The site on this bacterial DUF3501 family protein posed a problem of mixed chemistry. Its helices and strands presented aromatic and aliphatic side chains, which favor burial, close to acidic residues and polar loops, which need water or a suitable partner. A binder had to cover the first kind without stranding the second.

Target sequence: MRKVELTEVKNIYEYEKIRDDFRKYIIELKKRRRISVGDRVTLVFENHDTVLFQIQEMMRAERMVDDDEIKFEVETYNQLIPEKDELSATLFIEVDDPKLLRPVLDSFIGLDRGNHVYLQIGDKHKIYAQFEEGHSKEDRISAVHFIKFKFTPEQINDFKDFRNDVKVVIDHQNYKAEAVMSNEMRQELIKDFDSD

Starting nanobody (VHH): QVQLQESGGGLVQPGGSLRLSCAASGRTSPNYEVSWFRQAPGKEREFVATAIFPYGIRFYADSVQGRFTVSRDNAKNTVYLQMNSLKPEDTAVYYCAIEQLIPVSPDNSYWGQGTQVTVSS

Folding the sequences together gives this model.
């Protein structure tokens, strides 16, 4: 998938002019890219446009105007854009009650290590999530993780074959859940393999 | 590498306020999580507060909820812990830790050296 180019990034003043329309577009796009896996975990699959939105919103929130800082952030956020042979997602551990946040997060310790999060394609393929190292402590875990699912060519072909169900599965000692991807979500994510 | 330096600790009376600073040296992305911890003498380090700035996520230990607030000034590469209505139980060495959400280097987790807060009646 093409990276965000510096030339497509609007400065914060120009961004304000188009922000409302861009937000509406991104909200609709994320409906096709968001999946809840049980009550506490949500994945949002990233593409060029969701990454561009994150850059623009962060620049706005931080009132970022320095070109060198902006370039650095564009290069940093481009790591979230999937290559042709992968899907990229943000994983959220969500808690409604602030008093429960610490115990809930602690129950997920180790989720980012080992083979606890995967895509299941039919009966044939398990594709394990690759987490960024160093984002959580051995005795703590972050509420936000960036993960990638790397595919072989055969796995891509079977992902595109709607005769196969595709599930997001979490199999952690304290959290076991799965969710089937809708056909609408499948159609959206297939675009990521086509360099669009 | 990024290094963190806490400051702003000191001696304060119960009911008083302090603002701790956590200044980062080196280049960071504002896409990070900051956590504050504290350790009283003879006790284990305990969680105080976390902020995940890009997502507006904040959470606090029950003992500090409503009294402590995390904020930042990205232009200064500095994170703050505003501590209000301080109690003797808040006496501890306070540490900040920053984790880059998206890697910017081989090491993306940084700790400060700590600053002493003493609440004495």
């Amino acid at each position: 998938m093409r990276k965000v180019e510096l030339t497509e990034v609007k400065n914060i003043y120009e961004y304000e002019k188009i922000r409302d329309d861009f937000r509406k577009y991104i909200i609709e796009l994320k409906k096709r890219r968001r999946i809840s896996v049980g009550d506490r975990v949500t994945l949002v699959f990233e593409n060029h446009d969701t990454v561009l939105f994150q850059i623009q919103e962060m620049m706005r929130a931080e009132r970022m105007v320095d070109d060198d800082e902006i370039k650095f952030e564009v290069e940093t956020y481009n790591q979230l854009i999937p290559e042709k042979d992968e899907l990229s997602a943000t994983l959220f551990i969500e808690v409604d009650d602030p008093k429960l946040l610490r115990p809930v997060l602690d129950s997920f310790i180790g989720l980012d290590r080992g083979n606890h999060v995967y895509l299941q394609i039919g009966d044939k393929h398990k594709i394990y999530a690759q987490f960024e190292e160093g984002h959580s402590k051995e005795d703590r875990i972050s509420a936000v993780h960036f993960i990638k699912f790397k595919f072989t060519p055969e796995q891509i072909n079977d992902f595109k074959d709607f005769r196969n169900d595709v599930k997001v599965v979490i199999d952690h000692q304290n959290y076991k859940a799965e969710a089937v991807m809708s056909n609408e979500m499948r159609q959206e994510l297939i675009k990521d393999f086509d360099s669009d | 590498q990024v290094q963190l330096q806490e400051s702003g600790g000191g001696l304060v009376q119960p009911g008083g306020s302090l603002r701790l600073s956590c200044a980062a040296s080196g280049r960071t992305s504002p896409n990070y999580e900051v956590s504050w911890f504290r350790q009283a003498p003879g006790k284990e380090r305990e969680f105080v507060a976390t902020a995940i700035f890009p997502y507006g996520i904040r959470f606090y230990a029950d003992s500090v909820q409503g009294r402590f607030t995390v904020s930042r000034d990205n232009a200064k590469n500095t994170v703050y812990l505003q501590m209000n209505s301080l109690k003797p139980e808040d006496t501890a060495v306070y540490y900040c830790a920053i984790e880059q959400l998206i890697p910017v280097s081989p090491d993306n987790s940084y700790w400060g050296q700590g600053t002493q807060v003493t609440v004495s009646s």

Residues are numbered sequentially along each chain, not by an antibody scheme. All structures and effects described here came from comparing computed models, and none was measured. At each step, mutations were made in the baseline, the best design up to that point, and judged against it.

## Step 1: Y55L

Tyr55, in the binder's CDR2, lay against the target's strand residues Phe92 and Val144. Replacing it with leucine gave a large predicted loss. The variant could not be placed reliably on the target. Leucine is hydrophobic but lacks tyrosine's reach, flat ring and hydroxyl, any of which may have mattered here.

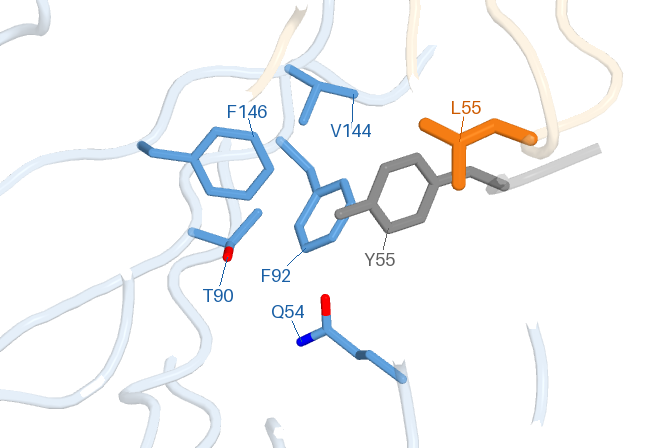
Y55L near target Phe92 and Val144, with the old side chain in gray, the new one in orange and target residues in blue, as in all close-ups. Throughout, dashed lines are the polar contacts of just the one model drawn; the discussion ignores those that don't recur across predictions.

## Step 2: R27S+I57V+E99D

In the binder, Arg27 (CDR1) rested on target Phe72, Ile57 (CDR2) grazed Val144, and Glu99 (CDR3) lay against His135 and hydrogen-bonded to its backbone. The triple mutant was expected to be a much weaker binder. No dependable complex emerged. All three side chains became shorter and may have fallen short of their partners, but their effects could not be separated.

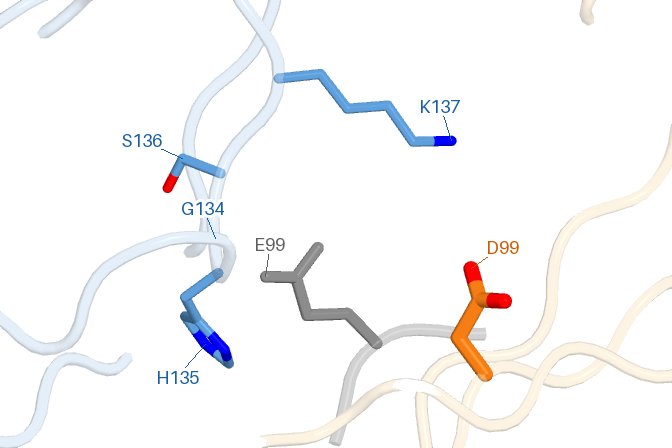
E99D beside target Gly134, His135 and Lys137.

## Step 3: R27N+P103D+V104N

The binder's Arg27 and CDR3 residue Val104 both contacted target Phe72, while its Pro103 touched Glu132 and made a backbone hydrogen bond to Gln79. Predicted affinity was far lower with these mutations, and the binding mode became uncertain. Plausibly, two asparagines covered the aromatic ring poorly, or the aspartate was repelled by Glu132.

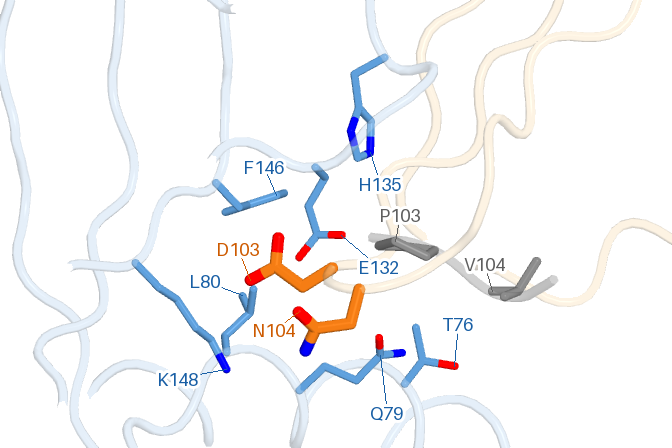
P103D and V104N, laid onto the baseline pose, near target Thr76, Gln79 and Glu132.

## Step 4: I57T

The binder's Ile57 made only glancing contact with target Val144. Threonine in its place brought a predicted loss. The new residue brushed Ala143 instead, and binder Pro30 lost contact with target Met64. A smaller, more polar side chain may have supported CDR2 less well, although such slight contacts did not explain the result.

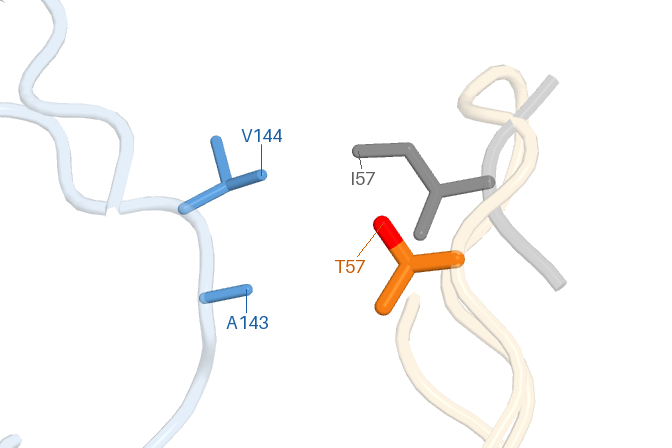
I57T next to target Ala143 and Val144.

## Step 5: S29F

Ser29, in the binder's CDR1, hydrogen-bonded to target Glu73. With phenylalanine there, predicted affinity fell sharply. The model no longer settled on a credible pose. The mutation removed a hydroxyl suited to the carboxylate and probably forced a bulky ring into too little space against the helix.

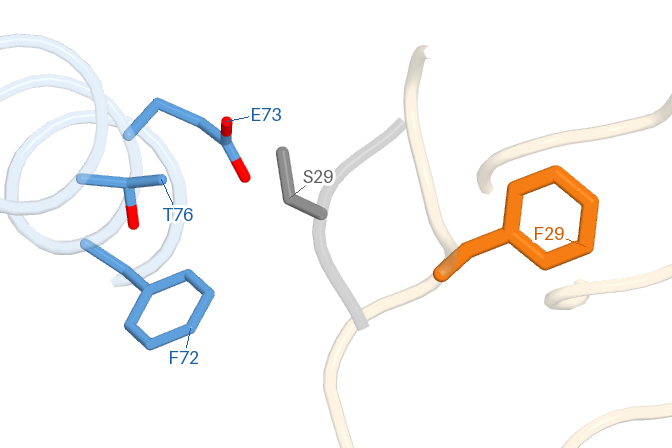
S29F, laid onto the baseline pose, with target Phe72, Glu73 and Thr76.

## Step 6: Y55V

Binder Tyr55, which covered target Phe92 and Val144, was changed to valine. The result was a large predicted loss, with no trustworthy placement of the nanobody. Taken with leucine in step 1, this suggested that hydrophobicity alone was insufficient and that the strand surface favored a longer, aromatic side chain.

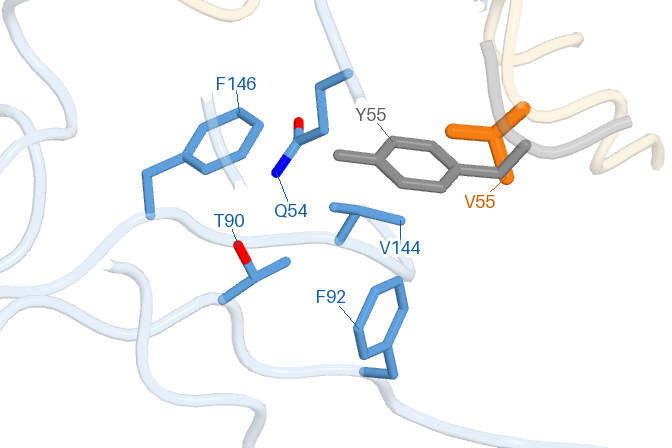
Y55V facing target Phe92, Val144 and Phe146.

## Step 7: P30R

Pro30, in the binder's CDR1, sat against target Met58, Glu62, Met64 and Glu73. The arginine variant was expected to be a stronger binder and became the baseline. Arg30 kept contact with Glu62 and Met64, formed salt bridges with Glu62 and Glu69, and hydrogen-bonded to Glu73 through its backbone. Arginine probably suited this patch because its aliphatic stem could lie against methionine while its charged tip reached the acids. Unlike proline, it also had a backbone NH to donate.

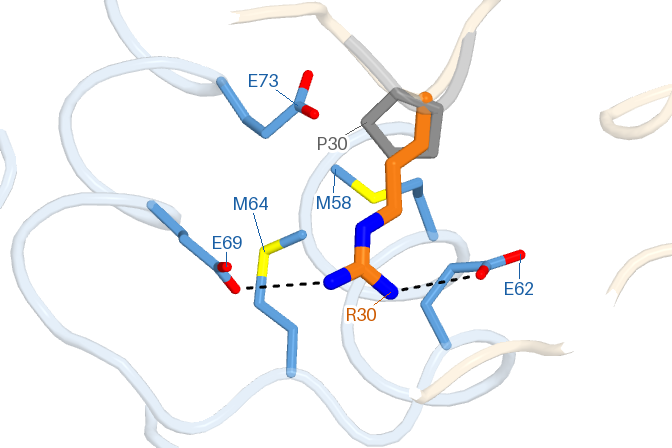
P30R among target Met58, Glu62, Met64, Glu69 and Glu73.

## Step 8: N31L+P103K

Binder Asn31 (CDR1) lay against target Tyr77 and hydrogen-bonded to it, while Pro103 contacted Glu132 and bonded through its backbone to Gln79. This pair gave a predicted gain, and both mutations were carried forward.

Leu31 traded the hydrogen bond for nonpolar contact with both Tyr77 and Phe146. Lys103 kept the backbone bond but lost the Glu132 contact and formed no salt bridge. Elsewhere, binder Ser29 gained contact with target Thr76, and binder Ile102 drew away from Thr76 and Tyr77. Better burial of the two aromatic rings was a plausible cause, but neither mutation was tested alone.

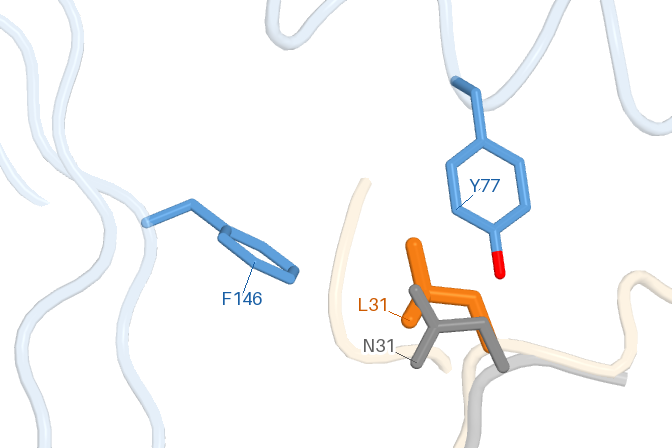
N31L beside target Tyr77 and Phe146.

## Step 9: P54Q

Pro54, in the binder's CDR2, had no persistent contact with the target. Predicted affinity was much lower with glutamine, and the complex could not be modelled with confidence. No lost contact accounted for this. Proline restricts the backbone, so in this sequence it may have helped position the neighboring Tyr55.

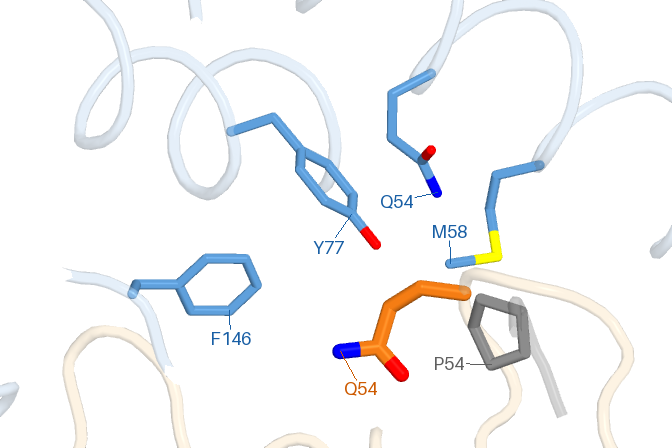
P54Q near target Gln54, Met58, Tyr77 and Phe146.

## Step 10: V34L+P54Q

Neither Val34 (CDR1) nor Pro54 of the binder touched the target consistently. Mutating both led to a large predicted loss, and the pose was unresolved. Leucine at 34 thus did not compensate for P54Q in this background, and its own effect remained unknown.

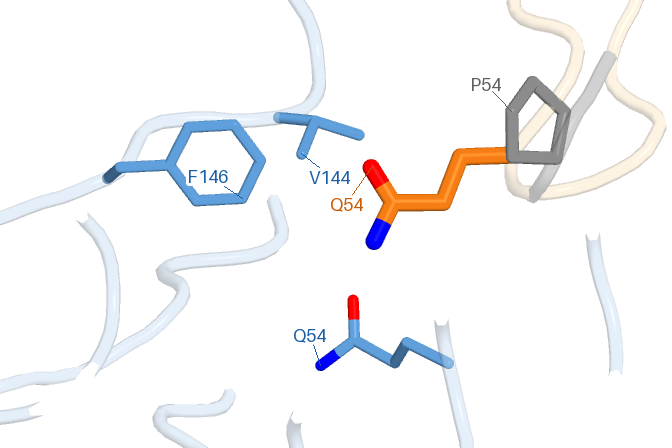
P54Q, laid onto the baseline pose, with target Gln54, Val144 and Phe146.

## Step 11: V34L+P54Q+P106E

This step altered binder Val34, Pro54 and the CDR3 residue Pro106, none of which had a lasting target contact. The variant was expected to bind far more weakly. Its orientation on the target was undetermined. Removing two prolines may have loosened the loops, but the first two mutations had already produced a similar result without P106E.

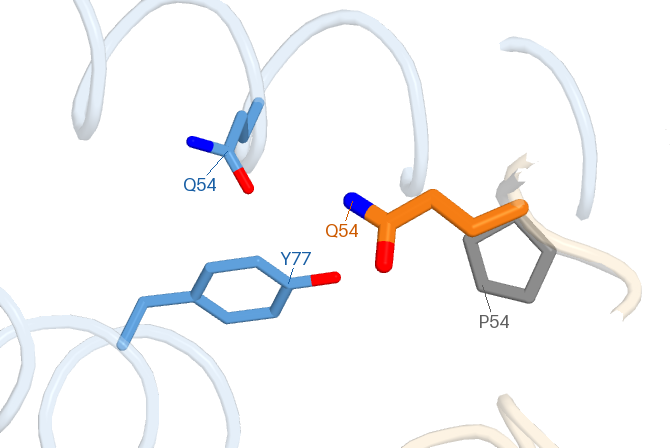
P54Q, laid onto the baseline pose, with target Gln54 and Tyr77.

## Step 12: F59R

Phe59, in the binder's CDR2, nestled against Leu101, Arg102 and Leu105 of a target helix. Arginine caused a steep drop in predicted affinity and left no convincing pose. It probably covered the two leucines less well than a phenyl ring, while bringing positive charge close to the target's Arg102.

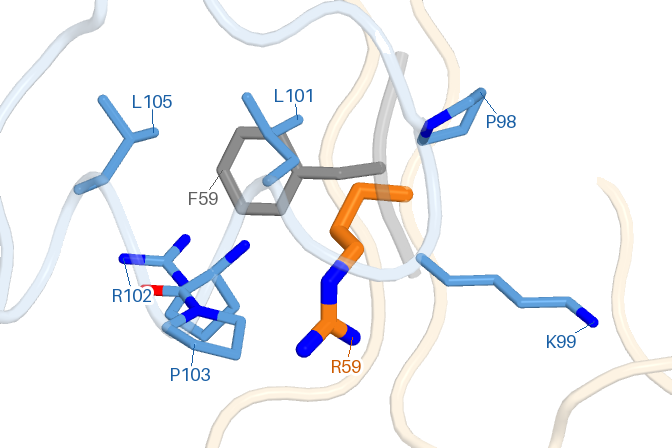
F59R against target Leu101, Arg102 and Leu105.

## Step 13: R27M+E99P+V104T

In the baseline, binder Arg27 contacted target Phe72, and Val104 contacted Phe72 and Thr76. Binder Glu99 hydrogen-bonded to His135 and formed a salt bridge with Lys137. A large predicted loss followed, without a reliable model of the complex. Proline could reproduce neither of the glutamate's polar interactions, a likely cost, though the other two mutations could also have weakened the cover over Phe72.

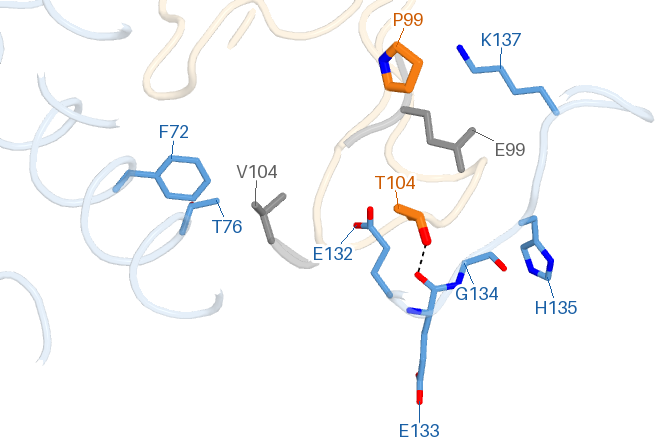
E99P and V104T with target Phe72, Thr76, His135 and Lys137.

## Step 14: T28L+P54Q+R58I

Binder Thr28 (CDR1) skimmed target Phe72 and Glu73, Pro54 had no regular partner, and Arg58 (CDR2) just reached target Leu101. Predicted affinity was higher, and all three mutations entered the baseline.

The binder's new Gln54 lay against target Met58. Leu28 remained marginal, and Ile58 lightly touched Pro98. Binder Ile102 regained target Thr76, while Ser29 lost that contact and Gln100 lost a backbone hydrogen bond to target His135. Since P54Q had been unfavorable in steps 9 to 11, its effect apparently depended on T28L, R58I or both. Their faint contacts did not reveal why.

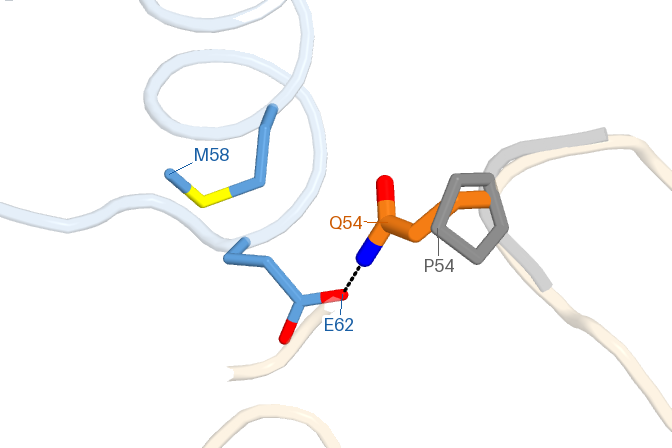
P54Q near target Met58 and Glu62.

## Step 15: I52F+K103P

Ile52, in the binder's CDR2, rested on target Val144, and Lys103 held the backbone hydrogen bond to Gln79. This variant was expected to be a far weaker binder.

Phe52 contacted both Ala143 and Val144, and binder Tyr55 reached Phe146, but binder Phe59 lost target Arg102. The restored Pro103 made only light contacts and no bond to Gln79. Because proline had made that bond in the starting design, it was not inherently incompatible. The larger ring at 52 may have shifted the fit, though its role was not isolated.

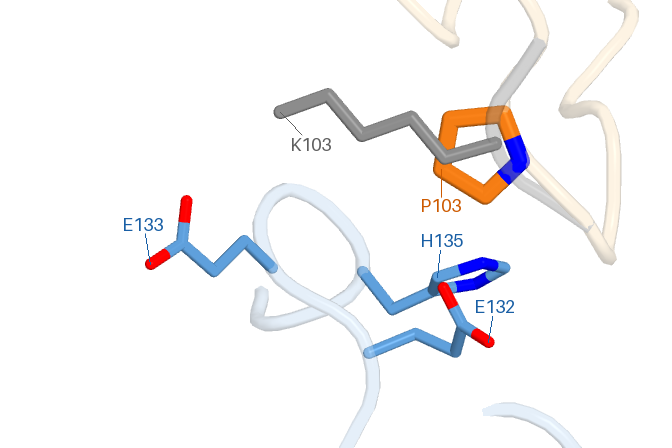
K103P beside target Glu132, Glu133 and His135.

## Step 16: L28V+I102F+V104S

Binder Leu28 grazed target Phe72 and Glu73. In CDR3, Ile102 fitted among Thr76, Tyr77, Gln79, Leu80 and Phe146, and Val104 touched Phe72 and Thr76. Together the mutations produced a predicted loss.

Val28 stayed peripheral, Phe102 lost Thr76 and Tyr77, and Ser104 merely brushed Gln79. The binder's Lys103 lost its backbone bond, although its Ser29 regained Thr76. A rigid ring and a small polar residue probably matched this helix less closely than the two branched aliphatic side chains had.

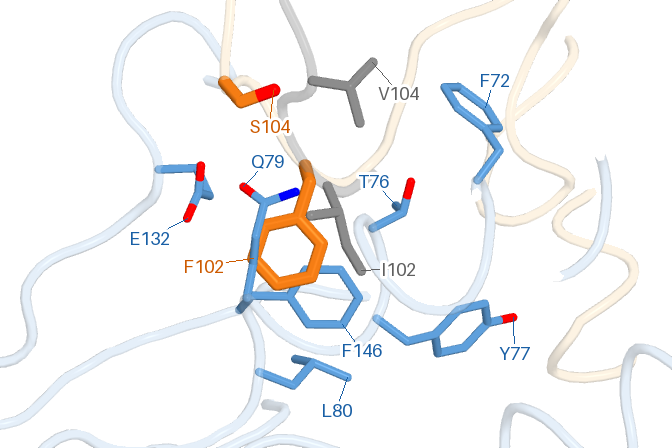
I102F and V104S with target Phe72, Thr76, Tyr77, Gln79, Leu80 and Phe146.

## Step 17: R27K+L28Q

Binder Arg27 lay against target Phe72, and Leu28 sat at the fringe of Phe72 and Glu73. Predicted affinity was much lower for the double mutant.

Both new residues only skimmed Phe72, and the nanobody shifted. Its Ser29 lost the bond to Glu73, and its Leu31 left Tyr77 and Phe146. New contacts with target Ser142, Leu101 and Pro98 evidently did not compensate. Lysine kept the charge but lacked the flat guanidinium that can stack on a ring, a possible cause that could not be separated from L28Q.

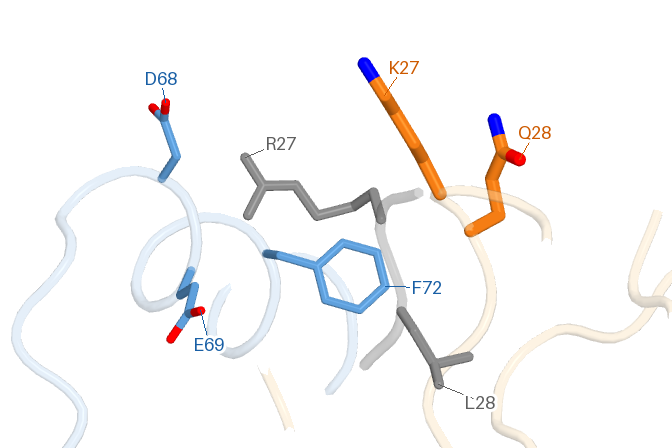
R27K and L28Q near target Asp68, Glu69 and Phe72.

## What the predictions favored

The best design came from step 14 and carried T28L+P30R+N31L+P54Q+R58I+P103K. It had a confidently modelled interface and showed a large predicted gain over the starting nanobody.

Final sequence: QVQLQESGGGLVQPGGSLRLSCAASGRLSRLYEVSWFRQAPGKEREFVATAIFQYGIIFYADSVQGRFTVSRDNAKNTVYLQMNSLKPEDTAVYYCAIEQLIKVSPDNSYWGQGTQVTVSS

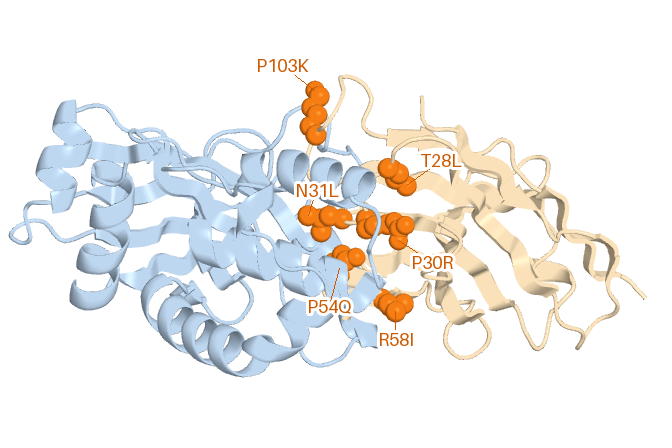
The final complex, with the target in pale blue, the binder in pale orange and side chains that differ from the start as orange spheres.

The predictions favored nonpolar cover matched in shape to each patch. Binder Tyr55 lay over target Phe92 and Val144, and Phe59 over target Leu101, Arg102 and Leu105, and both positions appeared to need their rings. Aliphatic residues served elsewhere in the binder: Leu31 and Ile102 around target Tyr77 and Phe146, Ile52 on Val144, Ile57 on Ala143, and Val104 on Phe72 and Thr76.

At the polar margins, the models favored complementary partners: binder Arg30 for target Glu62 and Glu69, a small hydrogen-bond donor at 29 for Glu73, Glu99 for His135 and Lys137, and the backbone at 103 for Gln79. Every variant lacking binder Arg27, which lay on Phe72, had lower predicted affinity, although each carried other mutations too.

The predictions argued against small aliphatic residues at binder position 55, bulk at 29, positive charge at 59 and a polar residue at 57. Less certainly, they disfavored rings at 52 and 102 and polar residues at 104. Glutamine at 54 was favored only in the company of Leu28 and Ile58, so the three were best kept together.